The target was the ribosomal silencing factor RsfS from Gammaproteobacteria.

Target sequence: MAALVVAAVDDRKGVDPVALDVSELTELTDTMVIVTGTSNRHVKAIVDNVLVAAKRSGAEILGTEGREQNDWVLIDLADVVVHVMSTEARRFYDLERLWEQPEQSVGQASASKAGAQDGSLSH

Starting nanobody sequence: QLQLVESGGGLVQAGGSMRLSCAASGSIKYYLMGWHRQAPGKQRELVAAIHFGATNYDDSVKGRFTISRDNTKNTVYLQMNSLKVEDTAVYYCARYPYSPSEGPYWGQGTQVTVSS

Predicted starting complex, target first:
Amino acid sequence: MAALVVAAVDDRKGVDPVALDVSELTELTDTMVIVTGTSNRHVKAIVDNVLVAAKRSGAEILGTEGREQNDWVLIDLADVVVHVMSTEARRFYDLERLWEQPEQSVGQASASKAGAQDGSLSH
Amino acid sequence: QLQLVESGGGLVQAGGSMRLSCAASGSIKYYLMGWHRQAPGKQRELVAAIHFGATNYDDSVKGRFTISRDNTKNTVYLQMNSLKVEDTAVYYCARYPYSPSEGPYWGQGTQVTVSS
Repeated sequence: MAALVVAAVDDRKGVDPVALDVSELTELTDTMVIVTGTSNRHVKAIVDNVLVAAKRSGAEILGTEGREQNDWVLIDLADVVVHVMSTEARRFYDLERLWEQPEQSVGQASASKAGAQDGSLSH
Repeated sequence: QLQLVESGGGLVQAGGSMRLSCAASGSIKYYLMGWHRQAPGKQRELVAAIHFGATNYDDSVKGRFTISRDNTKNTVYLQMNSLKVEDTAVYYCARYPYSPSEGPYWGQGTQVTVSS
């Protein structure tokens, strides 16, 4: 599913696509795909192509959000969640920091005093 | 129209614990949710955020506070441990919109007062 989503994103020239394995961070999905559209119309074009590709593959679309403005659009494909974001939205919400390889925070010692590894929180 | 209602605040001694709740009148599953706080004379600051289970914390609360959510109850929680006098503030729940041009939806806030 993730590869099909990345191909659909690339087919519409999505900018700076990232695919993050989040299967160990949440039970809600396995992969987060984050990509930039350079305008609201470009965001819409990417979103539409992802939805077409997903439907062709027989994937279930569990939900979508944000299609009214096309600033940030979420597509829940169960094992993949896709974020198609304008440049401004991607910077403003900084979702990628939430989902990238965590400083993990898991080990208290590594995260607490060493410094502010949760830069998105600090910032 | 979305409503966010915070509860669980009150007076607590330093070193103590408290749990805040934020009940939403609508779905929170797909939304970035956050807790902010505002101390007297200071600007509102982000404390913690959660999206799908991934979390971020302000450095001042990391290791002491835990944000969580229950999508079936449309509720976000903030567990606050090892409380300090500096944590005294009004705590606000926020649900972020899918557009940077719109502001967050805010709750009314709940007062947390930490005494020494």

Each binding outcome was judged from a predicted interface, so structures and outcomes alike were computed, not measured.

## Round 1: A54G/P100D

Carrying A54G/P100D, the binder was predicted to bind about as well as the starting sequence, which remained the working design. In CDR3, Pro100 had rested against target Asp71, Glu88, Ala89, Phe92 and Tyr93. Aspartate kept only Asp71 and put a negative charge beside both acidic residues. In CDR2, glycine gave up most of Ala54's contact with target Leu98 and Trp99, while binder Thr55 gained a backbone hydrogen bond to Leu98. A gain and a loss may have cancelled.

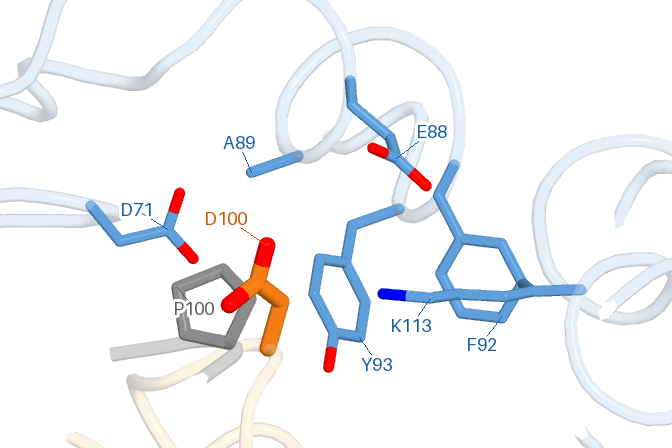
P100D near target Asp71, Glu88, Phe92 and Tyr93, with the old side chain gray, the new one orange and target residues blue. These views use one predicted model apiece and draw its polar contacts as dashes; some don't hold up in repeat predictions, and the text doesn't count them.

## Round 2: Y96G/P100D

For the Y96G/P100D variant, predicted binding deteriorated sharply, and the pair was dropped. The binder could not be placed reliably. Its Tyr96 had only grazed target Tyr93, but losing that ring along with Pro100 may have loosened CDR3 while adding an unfavorable charge.

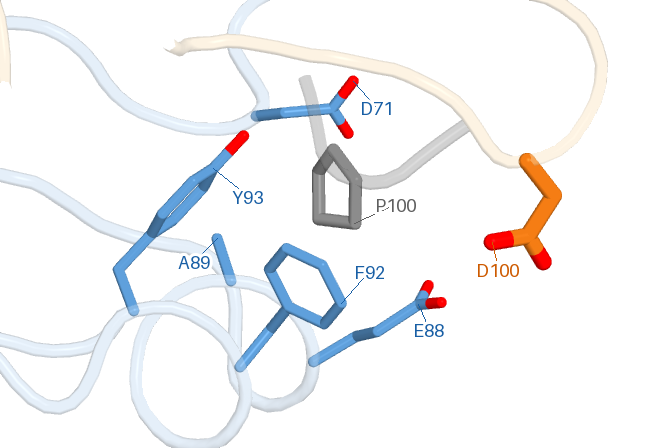
P100D laid onto the earlier pose, beside target Asp71, Glu88 and Phe92.

## Round 3: Y98A/S99L

The computed call on Y98A/S99L was much weaker binding than the working design, with no dependable pose. In CDR3, Tyr98 had lain against target Glu65, Gly66, Trp72 and Leu74, and Ser99 had hydrogen-bonded to target Asp71. The pair removed both the ring and the serine hydroxyl, so either loss could have been responsible.

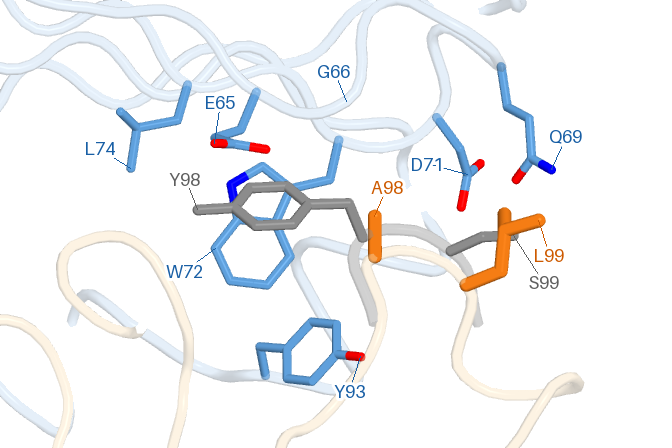
Y98A/S99L with target Glu65, Asp71, Trp72 and Leu74.

## Round 4: Y98G

With Y98G, the binder ranked far below the working design in predicted binding, and its placement was uncertain. Losing Tyr98 was therefore damaging by itself. Its ring probably anchored CDR3 and supported its backbone hydrogen bond with target Trp72.

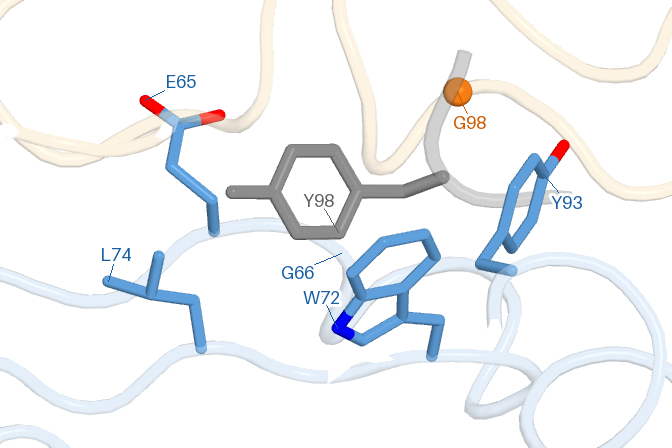
Y98G beside target Glu65, Gly66, Trp72 and Leu74.

## Round 5: Y30M/D58V

Carrying Y30M/D58V, the binder formed a far weaker modelled interaction than the working design, without a credible pose. In CDR1, Tyr30 had covered target Gly63, Glu65, Leu74 and Asp76 and donated a hydrogen bond to Asp76, which methionine could not do. Binder Asp58 had no lasting target contact, making position 30 the likelier cause, though this round did not isolate it.

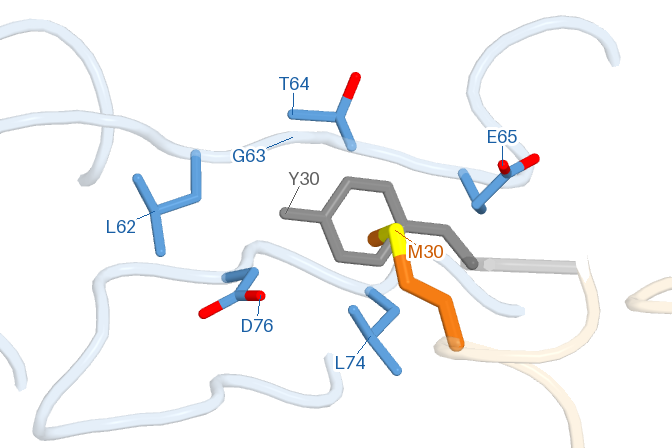
Y30M among target Gly63, Glu65, Leu74 and Asp76.

## Round 6: Y30H/E102Y

For the Y30H/E102Y variant, predicted binding improved, and it became the working design. In a shifted pose, binder His30 hydrogen-bonded to both Glu65 and Asp76 of the target. In CDR3, Tyr102 leaned on target Gln69, where glutamate had made a hydrogen bond. Shedding a negative charge near an acidic surface may have helped, but neither replacement could be credited alone.

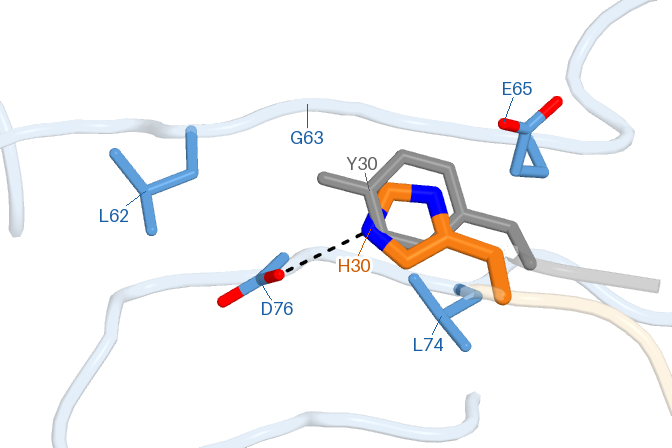
Y30H with target Glu65, Leu74 and Asp76.

## Round 7: A54G

A54G was computed to improve binding over the working design and was carried forward. Contact between position 54 and target Leu98 and Trp99 again faded, but the binder shifted, its Thr55 formed a backbone hydrogen bond with Leu98, and its Asn56 met target Arg97. Glycine's small size and flexibility probably let the CDR2 backbone settle against this target helix.

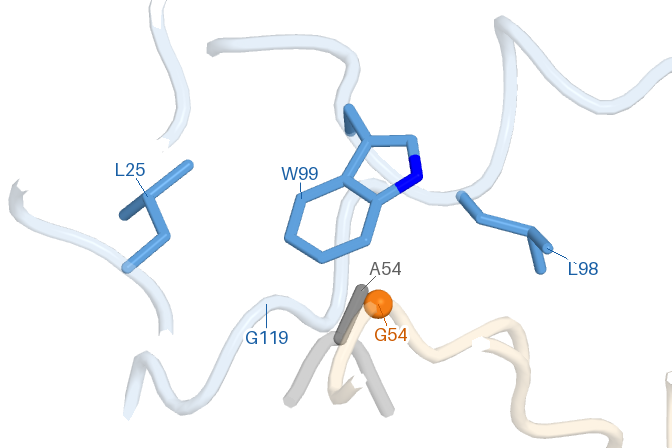
A54G next to target Leu98 and Trp99.

## Round 8: H30Y

With H30Y, the binder ranked alongside the working design in predicted binding, so His30 stayed. The pose moved and the hydrogen bond to target Glu65 disappeared, but tyrosine covered the same residues and still bonded to target Asp76. Either polar ring seemed to suit this site.

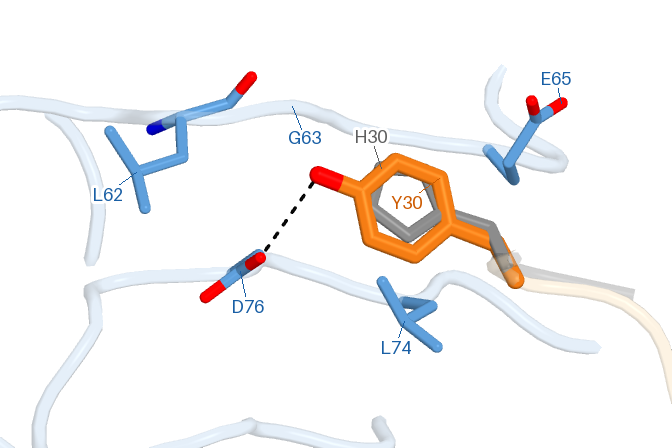
H30Y near target Gly63, Glu65, Leu74 and Asp76.

## Round 9: Y102E

Carrying Y102E, the binder was expected to bind far more weakly than the working design, and no reliable complex emerged. The replacement removed the ring lying against target Gln69 and restored a charge that the acidic surface may have repelled. Together with round 8, this pointed to Tyr102 as the source of the gain in round 6.

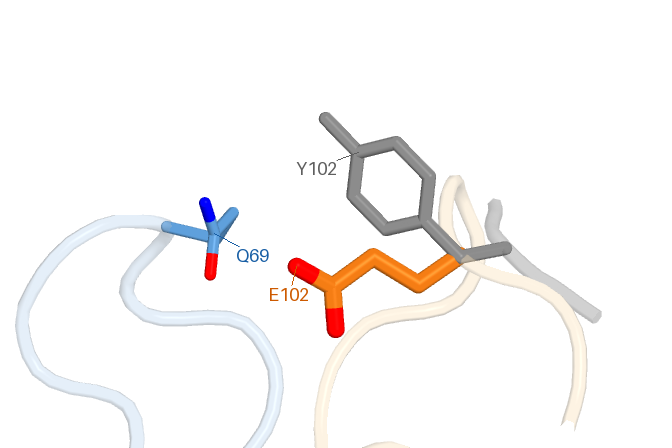
Y102E laid onto the earlier pose, beside target Gln69.

## Round 10: F52M/P97E

For the F52M/P97E variant, modelled binding fell steeply and the pose was unresolved. In CDR2, Phe52 had occupied a hydrophobic patch formed by target Leu28, Met32, Val81 and Trp99. In CDR3, the Pro97 backbone had hydrogen-bonded to target Tyr93. Flexible methionine may have filled the patch poorly, or glutamate may have unsettled the loop.

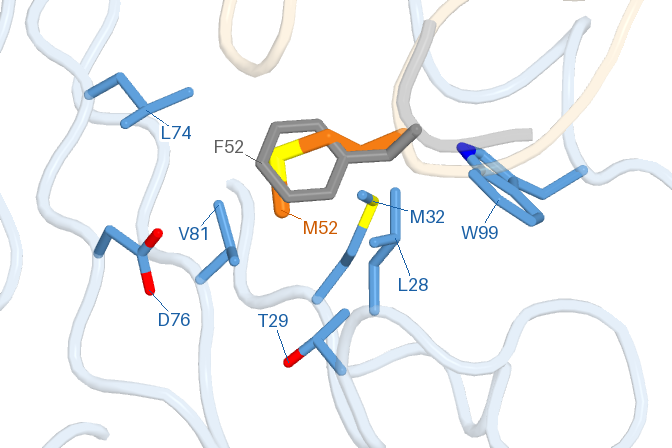
F52M laid onto the earlier pose, among target Leu28, Met32, Val81 and Trp99.

## Round 11: H30Y/G103P

The prediction for H30Y/G103P was stronger binding, and this variant became the working design. The pose shifted, and binder Tyr30 made the same contacts as in round 8, where it had brought no gain alone. That implicated Pro103 in CDR3, yet neither it nor the glycine steadily touched the target. Contacts did not explain the gain, although replacing glycine may have restrained the loop.

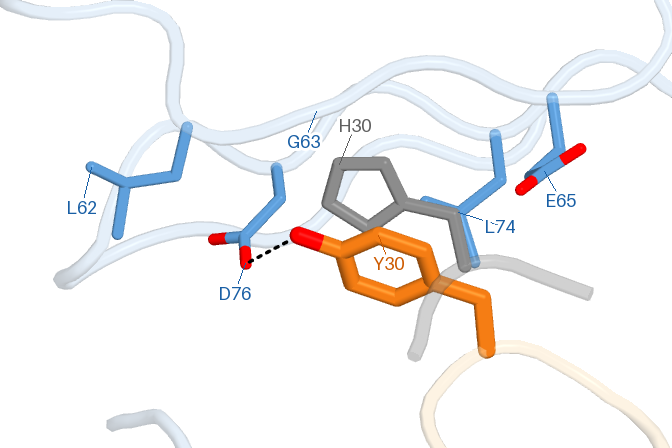
H30Y beside target Glu65, Leu74 and Asp76.

## Round 12: P97G

With P97G, the binder fell far below the working design in predicted binding and had no convincing placement. Pro97 had bonded to target Tyr93 through its backbone, which glycine could also do in principle. The proline ring therefore probably mattered for holding CDR3 in shape.

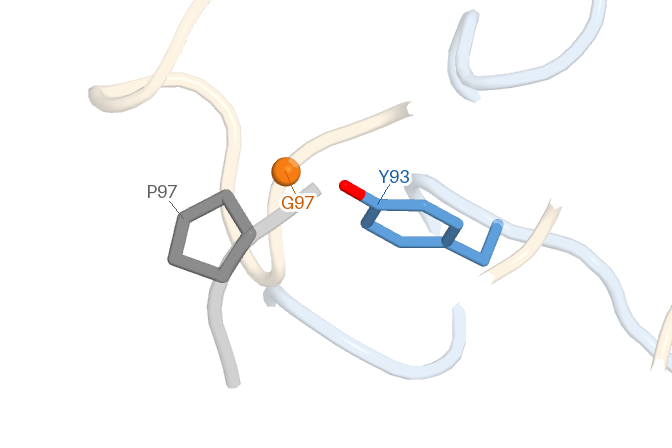
P97G next to target Tyr93.

## Round 13: Y30V

Carrying Y30V, the binder formed a much weaker computed interaction than the working design, and its pose was in doubt. Short, nonpolar valine could not hydrogen-bond to target Asp76 and probably could not span the target's strand surface as tyrosine and histidine had.

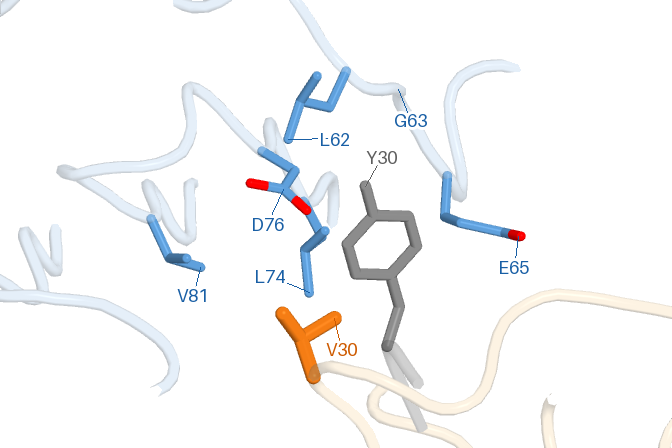
Y30V with target Gly63, Glu65, Leu74 and Asp76.

## Round 14: Y57Q/Y98R

For the Y57Q/Y98R variant, predicted binding deteriorated, and neither replacement was kept. Binder Arg98 preserved the backbone bond to target Trp72 and the packing against Gly66, Trp72 and Leu74, but lost target Glu65 despite their opposite charges. Its long side chain seemed a partial substitute for the ring. Binder position 57 made no steady contact either way, though an indirect effect remained possible.

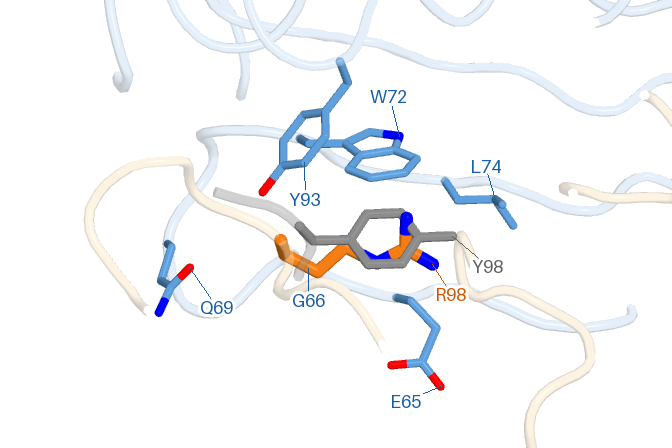
Y98R near target Glu65, Gly66, Trp72 and Leu74.

## Round 15: Y30W/Y96I

Y30W/Y96I was computed to bind far more weakly than the working design and gave no trustworthy pose. Tryptophan may have been too bulky to reproduce binder Tyr30's bond to target Asp76. Isoleucine also removed the binder's Tyr96 ring, which by then rested on target Tyr93, and the two effects could not be separated.

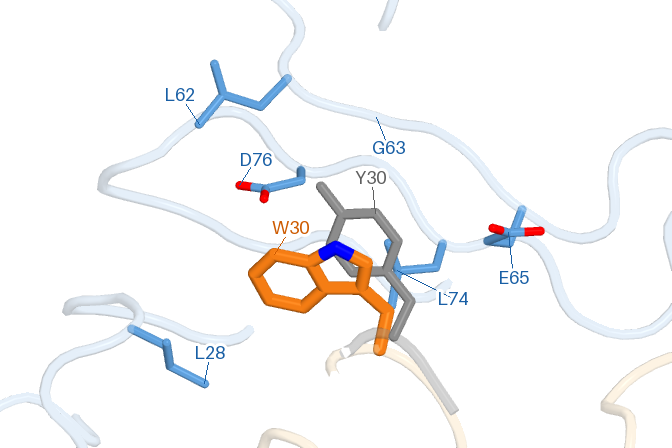
Y30W laid onto the earlier pose, with target Glu65, Leu74 and Asp76.

## Round 16: Y57N

With Y57N, the binder was predicted to rank level with the working design, which kept Tyr57. Neither side chain at this CDR2 position engaged the target consistently. That tolerance suggested that Y98R had caused the decline in round 14.

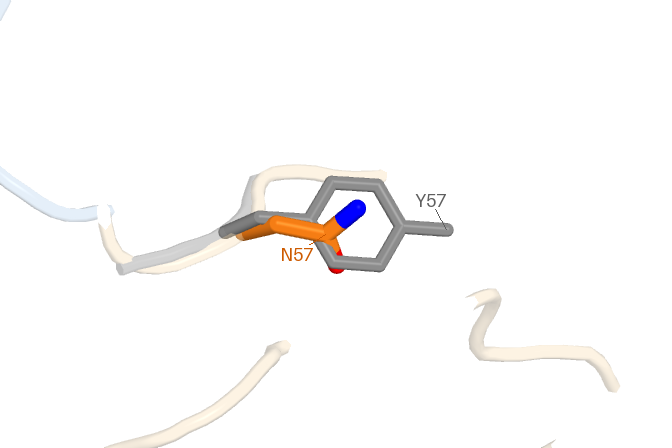
Y57N with the old binder laid onto the new pose and no target residue close enough to draw.

## Round 17: F52V/G54A

Carrying F52V/G54A, the binder made a far weaker predicted interaction than the working design. Val52 still reached target Leu28 and Trp99 but lost Met32 and Val81. Ala54 regained contact with target Leu98 and Trp99, while binder Thr55 lost its backbone bond to Leu98. The shifted pose also lacked binder Lys29's salt bridge to target Asp76 and binder Leu32's contact with target Trp72. Both replacements plausibly contributed.

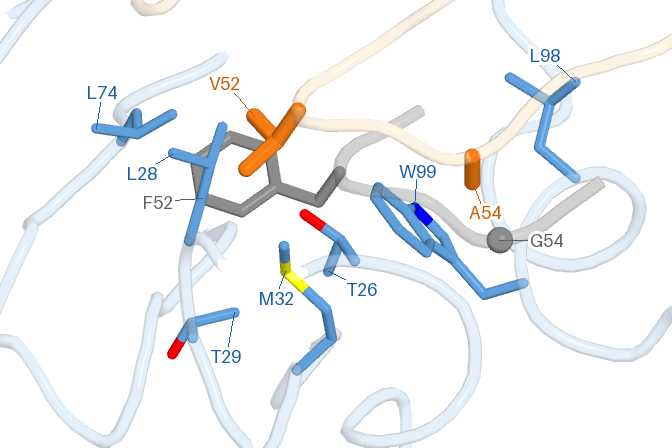
F52V/G54A among target Leu28, Met32, Leu98 and Trp99.

## Round 18: P103S

For the P103S variant, modelled binding stayed about the same, and Pro103 was retained. The pose shifted, and serine only brushed target Leu121. Any benefit at this position thus seemed to come from replacing glycine more than from proline itself.

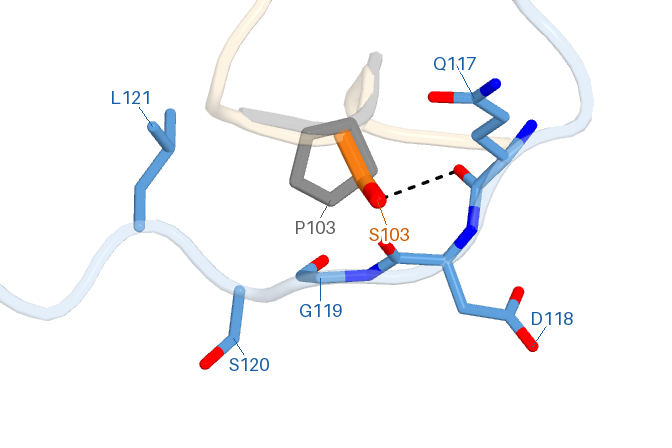
P103S near target Gly119, Ser120 and Leu121.

## Round 19: F52Y

The computed call on F52Y was essentially unchanged binding, so Phe52 stayed. Tyrosine kept the backbone bond to target Thr26, filled the same hydrophobic patch and also touched target Thr29. The shared aromatic ring appeared to be what mattered.

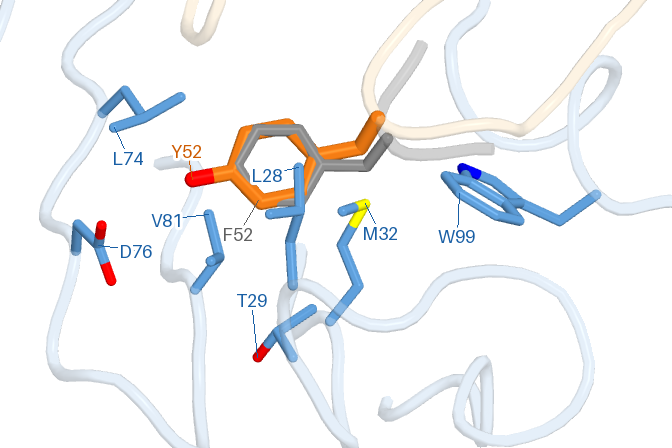
F52Y with target Leu28, Thr29, Met32, Val81 and Trp99.

## The final design and what the predictions favored

The best design was that of round 11. It differed from the start by A54G/E102Y/G103P and was predicted to bind far better, with a confidently modelled interface.

Final sequence: QLQLVESGGGLVQAGGSMRLSCAASGSIKYYLMGWHRQAPGKQRELVAAIHFGGTNYDDSVKGRFTISRDNTKNTVYLQMNSLKVEDTAVYYCARYPYSPSYPPYWGQGTQVTVSS

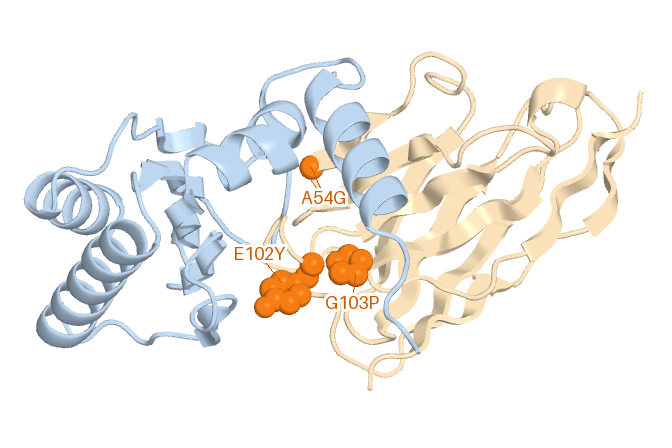
The final complex, with the target pale blue, the binder pale orange and the side chains that differ from the start as orange spheres.

The predictions favored aromatic side chains on all three binder loops. Position 30 needed a ring able to hydrogen-bond to target Asp76, and tyrosine and histidine both served. Position 52 suited phenylalanine or tyrosine against target Leu28, Met32, Val81 and Trp99. Tyrosine did best at 98, against target Trp72 and Leu74, and at 102, against target Gln69.

Loop shape also seemed to count. The predictions favored proline at binder position 97, proline or serine at 103, and glycine at 54, which accompanied the backbone bond from Thr55 to target Leu98. Binder Ser99 and Pro100 held contacts with target Asp71 and the helix bearing Tyr93, though neither was varied alone, while position 57 tolerated asparagine. The replacements to avoid were small side chains in place of the contact rings, glycine at 97, glutamate at 102 and, less certainly, other acidic residues in CDR3 facing the target's own negative charges.